The binder covers a patch of loops, strands and helix ends that includes both termini of the target, a methyltransferase-like protein 27-like sequence from Astacidea (possibly a single domain).

Target: MFTDTYDVVVVSGAMCEGHVPVRGIDDMVRVTKPGGLVVISMRLEFLETVEEYRNRLEPHMNQLEQKGVWHKVARTVVPGYYCGKEGVVFSYRVV

Starting nanobody (VHH): QVQLQESGGGLVQAGGSLRLSCAASGNHSSDDVVGWYRQAPGKEREFVAAIYGDDITYYADSVKGRFTISRDNAKNTVYLQMNSLKPEDTAVYYCASDKRKYWGQGTQVTVSS

Structure prediction before any mutation:
Amino acid sequence: MFTDTYDVVVVSGAMCEGHVPVRGIDDMVRVTKPGGLVVISMRLEFLETVEEYRNRLEPHMNQLEQKGVWHKVARTVVPGYYCGKEGVVFSYRVV
Amino acid sequence: QVQLQESGGGLVQAGGSLRLSCAASGNHSSDDVVGWYRQAPGKEREFVAAIYGDDITYYADSVKGRFTISRDNAKNTVYLQMNSLKPEDTAVYYCASDKRKYWGQGTQVTVSS
């Protein structure tokens, strides 16, 4: 079980139905060094259409920020992410 | 192992200022991130401010513009300058490092009206 191991953790393509749950963010933080970055990319629509993420993923991200676990660096909507669909890229810095 | 010790707390009138210090000693972590947190009676501990290295800082919305976090590397000390203090700032203030693995024992700040 890795802790404080990586300067950057990138999760791309794994935030979808039946894959990484919201609680997986806690593991991403755990394996990232203090001051390190967590970068998550996913299809934008899944924030609303995937039950695991709808009204849960971004609120959990915000809760961790309020607790001082990490800080949002960016939330960027990107065109053409997957098969012509929009994506979103989250970048957070671990405290 | 890192040891953290806060100092500089006390009683101050609303509108006043205090400067808190967080002195680090022991086996220094390779991590360069120090955070300040506070806990008022009956409330959850909340984030106040953090400093990454010498100059990258983040603040909770409730203290932005009033508090300034800084670091003196020669003294292994992180400071929290607290200006325009309000009764709502009354709490025990803690510093933490290494992703909150190490905590100081806290320093009481009491702001009277």

Numbering is sequential along each chain, without an antibody scheme. All structures and binding effects are computed, not measured. Each mutant is made from and compared with the reference, the best design so far.

## Mutant 1

Y to G at position 58 greatly improves predicted binding. This CDR2 tyrosine packs against target H71, which glycine hardly reaches, and framework F47 gains a backbone-to-backbone hydrogen bond with target Q66. Removing the ring may let the nanobody settle more favorably. The mutant becomes the reference.

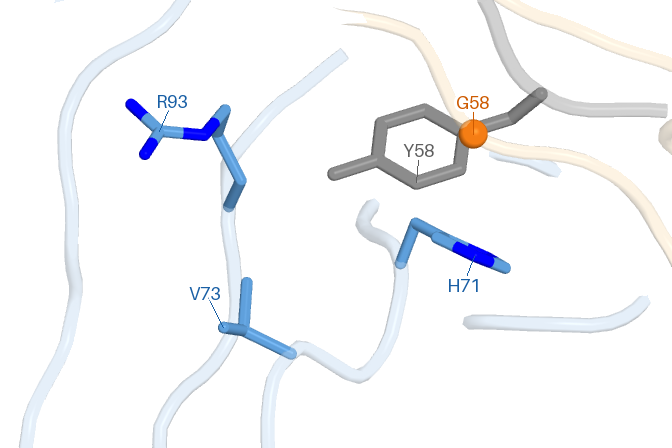
Y to G at position 58 near H71, V73 and R93, with the old side chain gray, the new one orange and target residues blue. Each close-up shows one of several predicted models, with close polar atoms joined by dashes; the discussion ignores those that don't recur across predictions.

## Mutant 2

S to V at position 30, D to N at position 31 and K to R at position 101 together rank better. Neither CDR1 position holds a steady contact, before or after. In CDR3, R101 forms a salt bridge with target D4 that lysine lacked. Binder D54 also pairs with target R93, whose backbone now hydrogen-bonds to binder Y52. R101 is a plausible contributor, but its effect is not isolated. All three substitutions are carried forward.

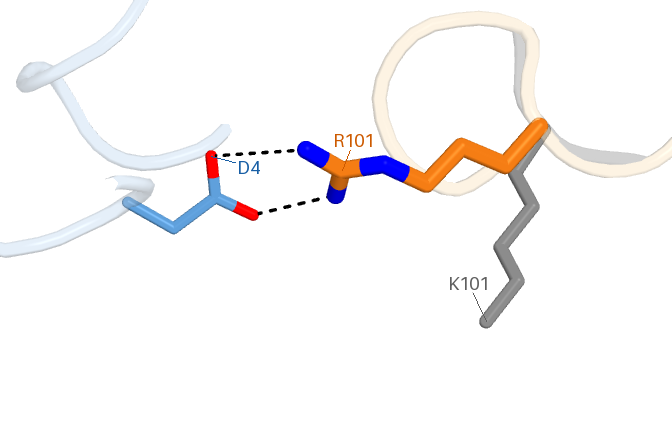
K to R at position 101, beside target D4.

## Mutant 3

Y to K at position 52 is predicted to be very damaging. The CDR2 tyrosine lies against target G35, R93 and V95 and hydrogen-bonds to the R93 backbone. With lysine, no reliable complex emerges, perhaps because a flexible, positive chain cannot replace a broad ring beside an arginine.

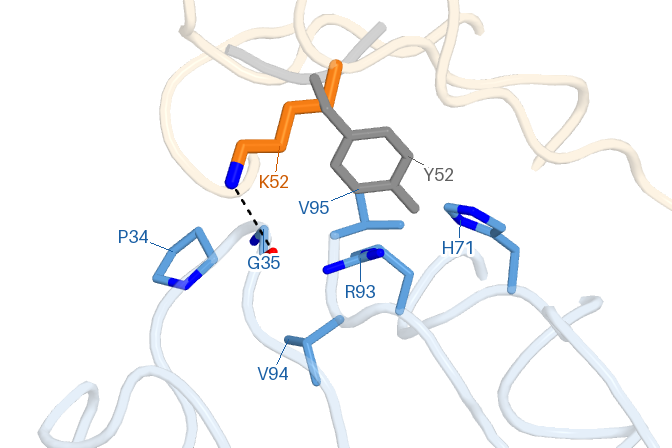
Y to K at position 52, with target G35, R93, V95 and their neighbors.

## Mutant 4

With A to F at position 50, D to E at position 54 and R to K at position 100, the mutant ranks far worse. In the reference, A50 touches target V95, D54 pairs with target R93, and R100 rests on target V69 while hydrogen-bonding to the G68 and V95 backbones. The mutant's placement is uncertain, and no single substitution can be blamed.

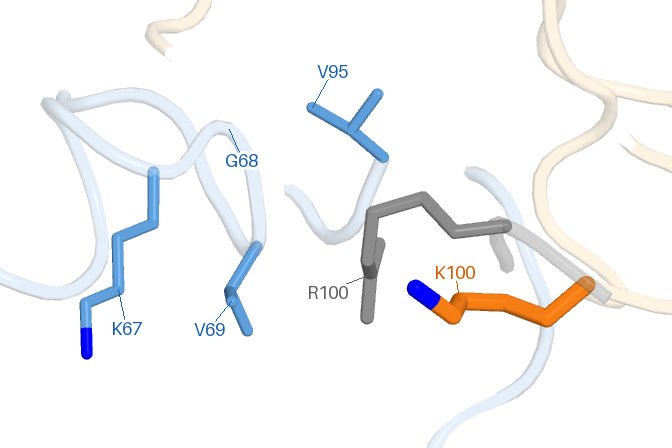
R to K at position 100, overlaid on the reference pose near target K67, G68, V69 and V95.

## Mutant 5

Predicted affinity falls sharply with R to I at position 100. The model finds no convincing binding mode. Isoleucine offers a hydrophobic surface, but its side chain cannot donate hydrogen bonds, suggesting that arginine's links to the target backbone at G68 and V95 matter.

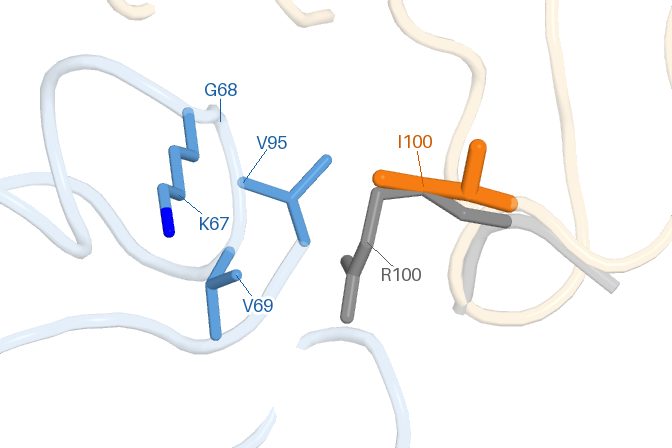
R to I at position 100, near target K67, G68, V69 and V95.

## Mutant 6

D to A at position 54 reduces predicted binding. Alanine gives up the salt bridge to target R93 and makes no lasting contact of its own. Binder Y52 also loses its hydrogen bond to the R93 backbone, so the aspartate may help position this part of CDR2.

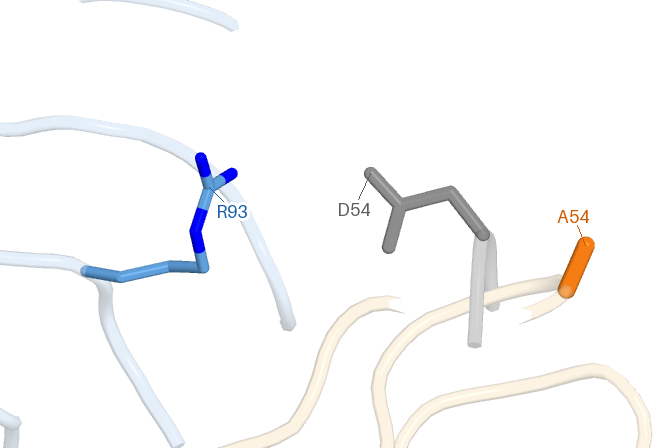
D to A at position 54, beside target R93.

## Mutant 7

V to N at position 33, A to G at position 50 and G to A at position 58 come out far behind in the prediction. In the reference, V33 packs against target P34 and V95, A50 also meets V95, and G58 grazes target H71. The mutant cannot be placed with confidence. Weaker nonpolar packing around V95 could explain this, though the effects are not separable.

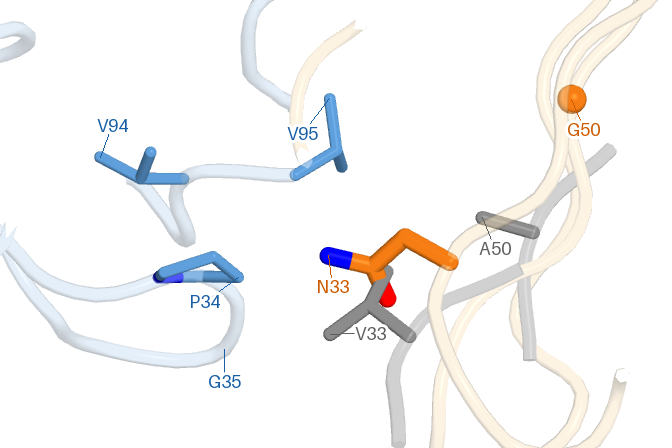
V to N at position 33 and A to G at position 50, near target P34, G35, V94 and V95.

## Mutant 8

D to E at position 54, Y to M at position 59 and K to R at position 99 strongly reduce predicted binding. Binder K99 forms a salt bridge with target D4, packs against D4, P34 and V94, and hydrogen-bonds to the backbones of V29, R30 and T32. Arginine keeps all but the V94 contact. E54 loses the salt bridge to target R93, and binder Y52 its hydrogen bond there. A new hydrogen bond from the M59 backbone to target H71 apparently does not compensate.

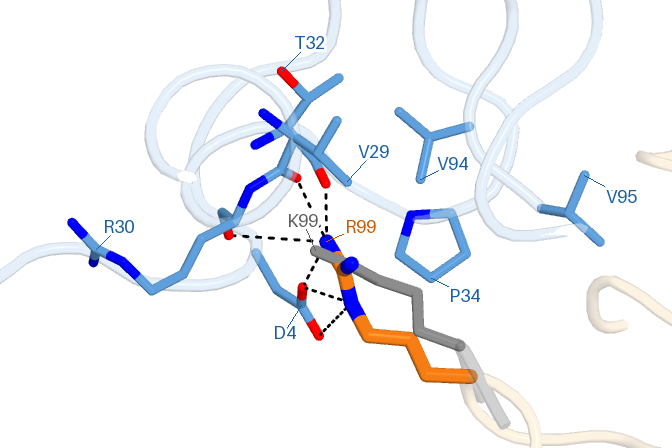
K to R at position 99, among target D4, V29, R30, T32, P34 and V94.

## Mutant 9

Y to V at position 52 ranks much worse. Valine still meets target G35 and R93, but loses V95 and the hydrogen bond to the R93 backbone. Binder I56 now leans on R93, while the D54 salt bridge disappears. A short hydrophobic side chain seems unable to span this surface.

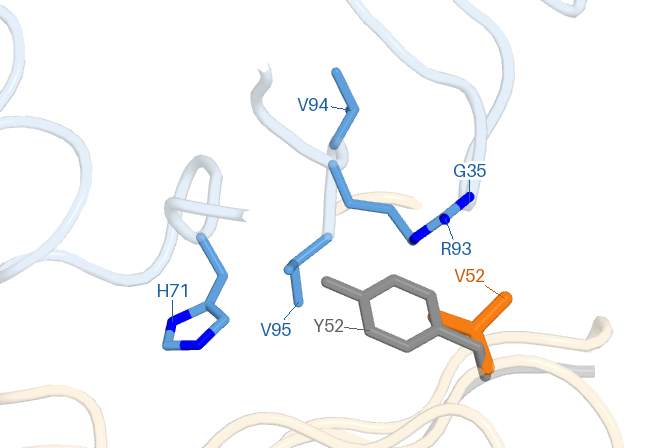
Y to V at position 52, near target G35, R93 and V95.

## Mutant 10

Predicted affinity drops steeply with Y to S at position 52. Of tyrosine's partners, serine only brushes target R93. Binder F47 also leaves target V95, and binder R100 loses its hydrogen bonds to the G68 and V95 backbones. The ring therefore appears to support the wider interface.

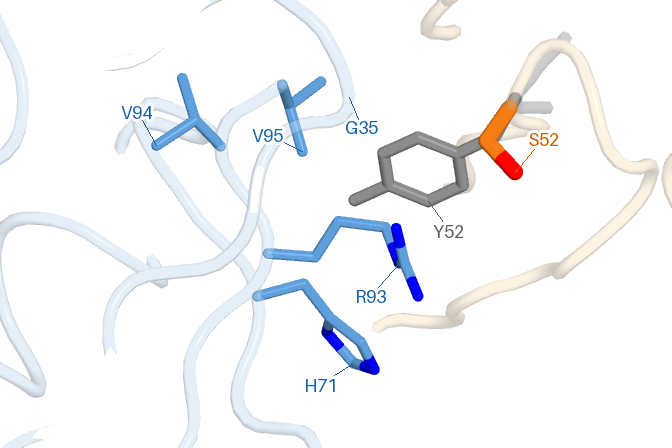
Y to S at position 52, near target G35, R93 and V95.

## Mutant 11

D to E at position 54, on its own, ranks worse. Glutamate keeps the charge but makes no steady contact. As with alanine, both the salt bridge to target R93 and binder Y52's hydrogen bond vanish, although binder I56 gains packing on R93. The extra methylene probably misplaces the carboxylate.

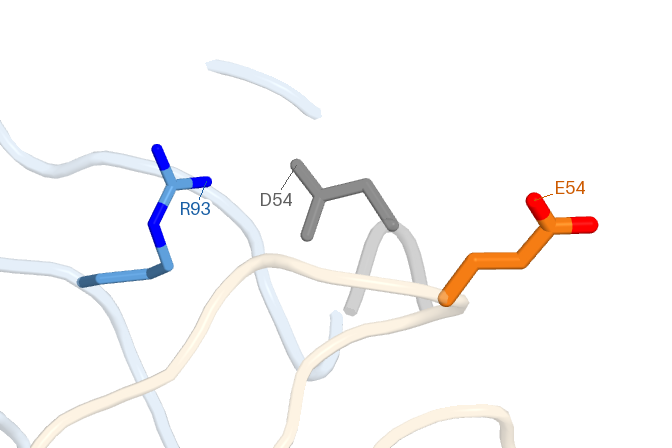
D to E at position 54, beside target R93.

## Mutant 12

G to A at position 58, on its own, is predicted to be advantageous. The added methyl group packs against target H71, which glycine only skims, though binder F47 loses contact with target V95. Alanine seems to restore packing without tyrosine's bulk, and is unlikely to explain mutant 7. This is the new reference.

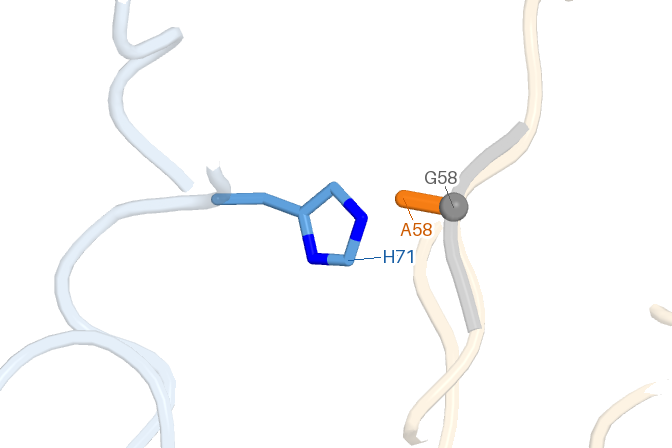
G to A at position 58, beside target H71.

## Mutant 13

D to R at position 32, V to S at position 33 and Y to L at position 52 are predicted to be highly damaging together. R32 gains packing on target P34, and S33 keeps valine's contacts while hydrogen-bonding to the target's G35 backbone. However, L52 loses G35 and the hydrogen bond to target R93. Binder Y37 stops packing on target G68, and F47 loses its bond to target Q66. Earlier mutants make the leucine a likely, though unproven, cause.

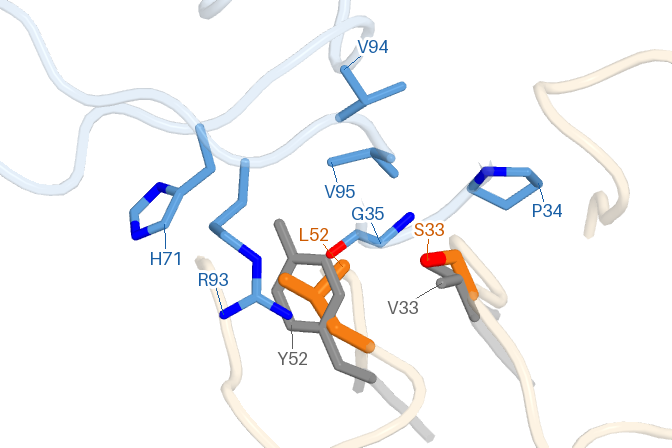
Y to L at position 52 and V to S at position 33, near target P34, G35, R93 and V95.

## Mutant 14

With D to F at position 98, K to D at position 99 and R to M at position 100, predicted affinity falls heavily. No dependable pose results. Removing D98 takes a like charge away from target D4, but D99 introduces another in place of lysine's salt bridge, and methionine lacks arginine's hydrogen-bond donors. Any benefit at position 98 would be hidden.

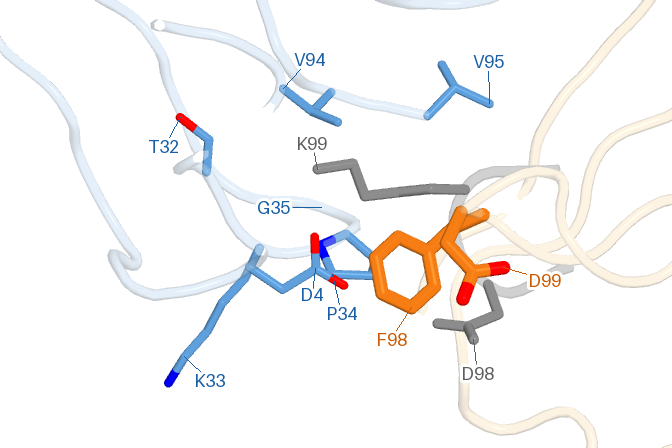
K to D at position 99 and D to F at position 98, overlaid on the reference pose near target D4, T32, P34 and V94.

## Mutant 15

D to Y at position 32, Y to H at position 52 and D to E at position 54 leave the mutant far behind in the prediction. Y32, like aspartate, scarcely touches target P34. H52 keeps packing on target R93 and V95 but loses G35 and the hydrogen bond, while E54 again forms no salt bridge. The drop exceeds that of E54 alone, possibly because of the smaller ring at position 52.

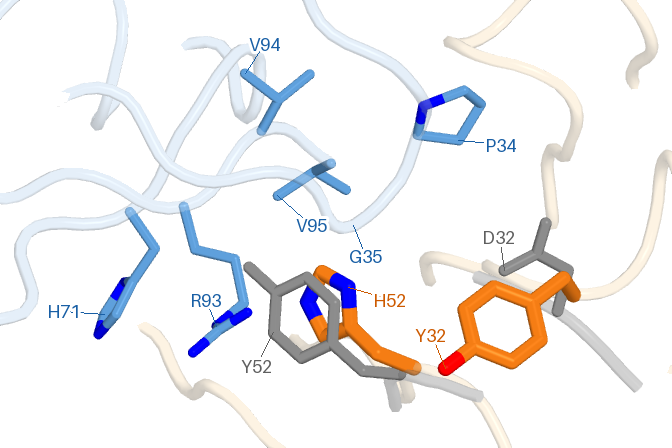
Y to H at position 52 and D to Y at position 32, near target P34, G35, R93 and V95.

## Mutant 16

R to T at position 100 greatly reduces predicted binding. As with isoleucine, the complex cannot be modelled confidently. Threonine is polar, but probably too short to reproduce arginine's packing on target V69 and its bonds to the G68 and V95 backbones.

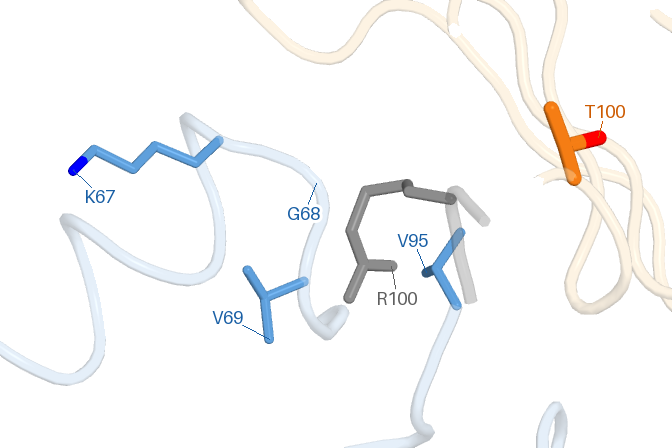
R to T at position 100, overlaid on the reference pose near target K67, G68, V69 and V95.

## What this target wants

Mutant 12 is the best design overall, ranking far above the start with a confidently predicted interface. It carries the substitutions V30, N31, A58 and R101.

Final nanobody: QVQLQESGGGLVQAGGSLRLSCAASGNHSVNDVVGWYRQAPGKEREFVAAIYGDDITAYADSVKGRFTISRDNAKNTVYLQMNSLKPEDTAVYYCASDKRRYWGQGTQVTVSS

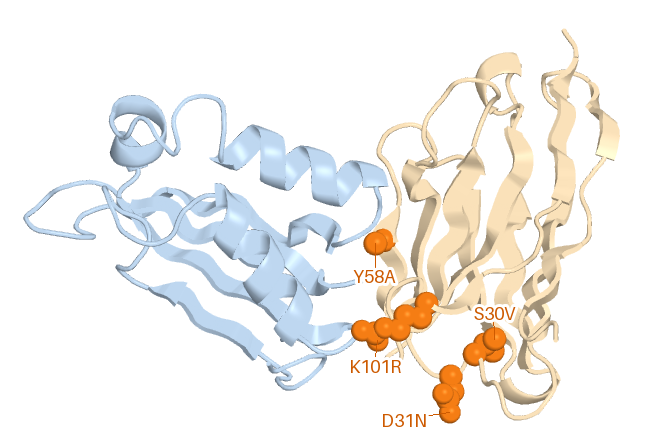
The final complex, with the target pale blue, the binder pale orange and side chains that differ from the start as orange spheres.

In CDR2, the predictions favor tyrosine at position 52 across target G35, R93 and V95, aspartate at 54 to pair with R93, and a small residue at 58, preferably alanine, against H71. In CDR3, they favor arginine at 100 to reach the target backbone at G68 and V95. Binder K99 and R101 complement target D4, V33 and A50 give nonpolar contact with target V95, and framework Y37 and F47 hold the target's Q66 to G68 stretch, though none of these is tested alone.

The predictions argue against replacing the binder's Y52 or R100, lengthening or neutralizing D54, and placing tyrosine's bulk at 58. Keeping a charge or hydrophobic character appears insufficient when the side chain's reach and shape change.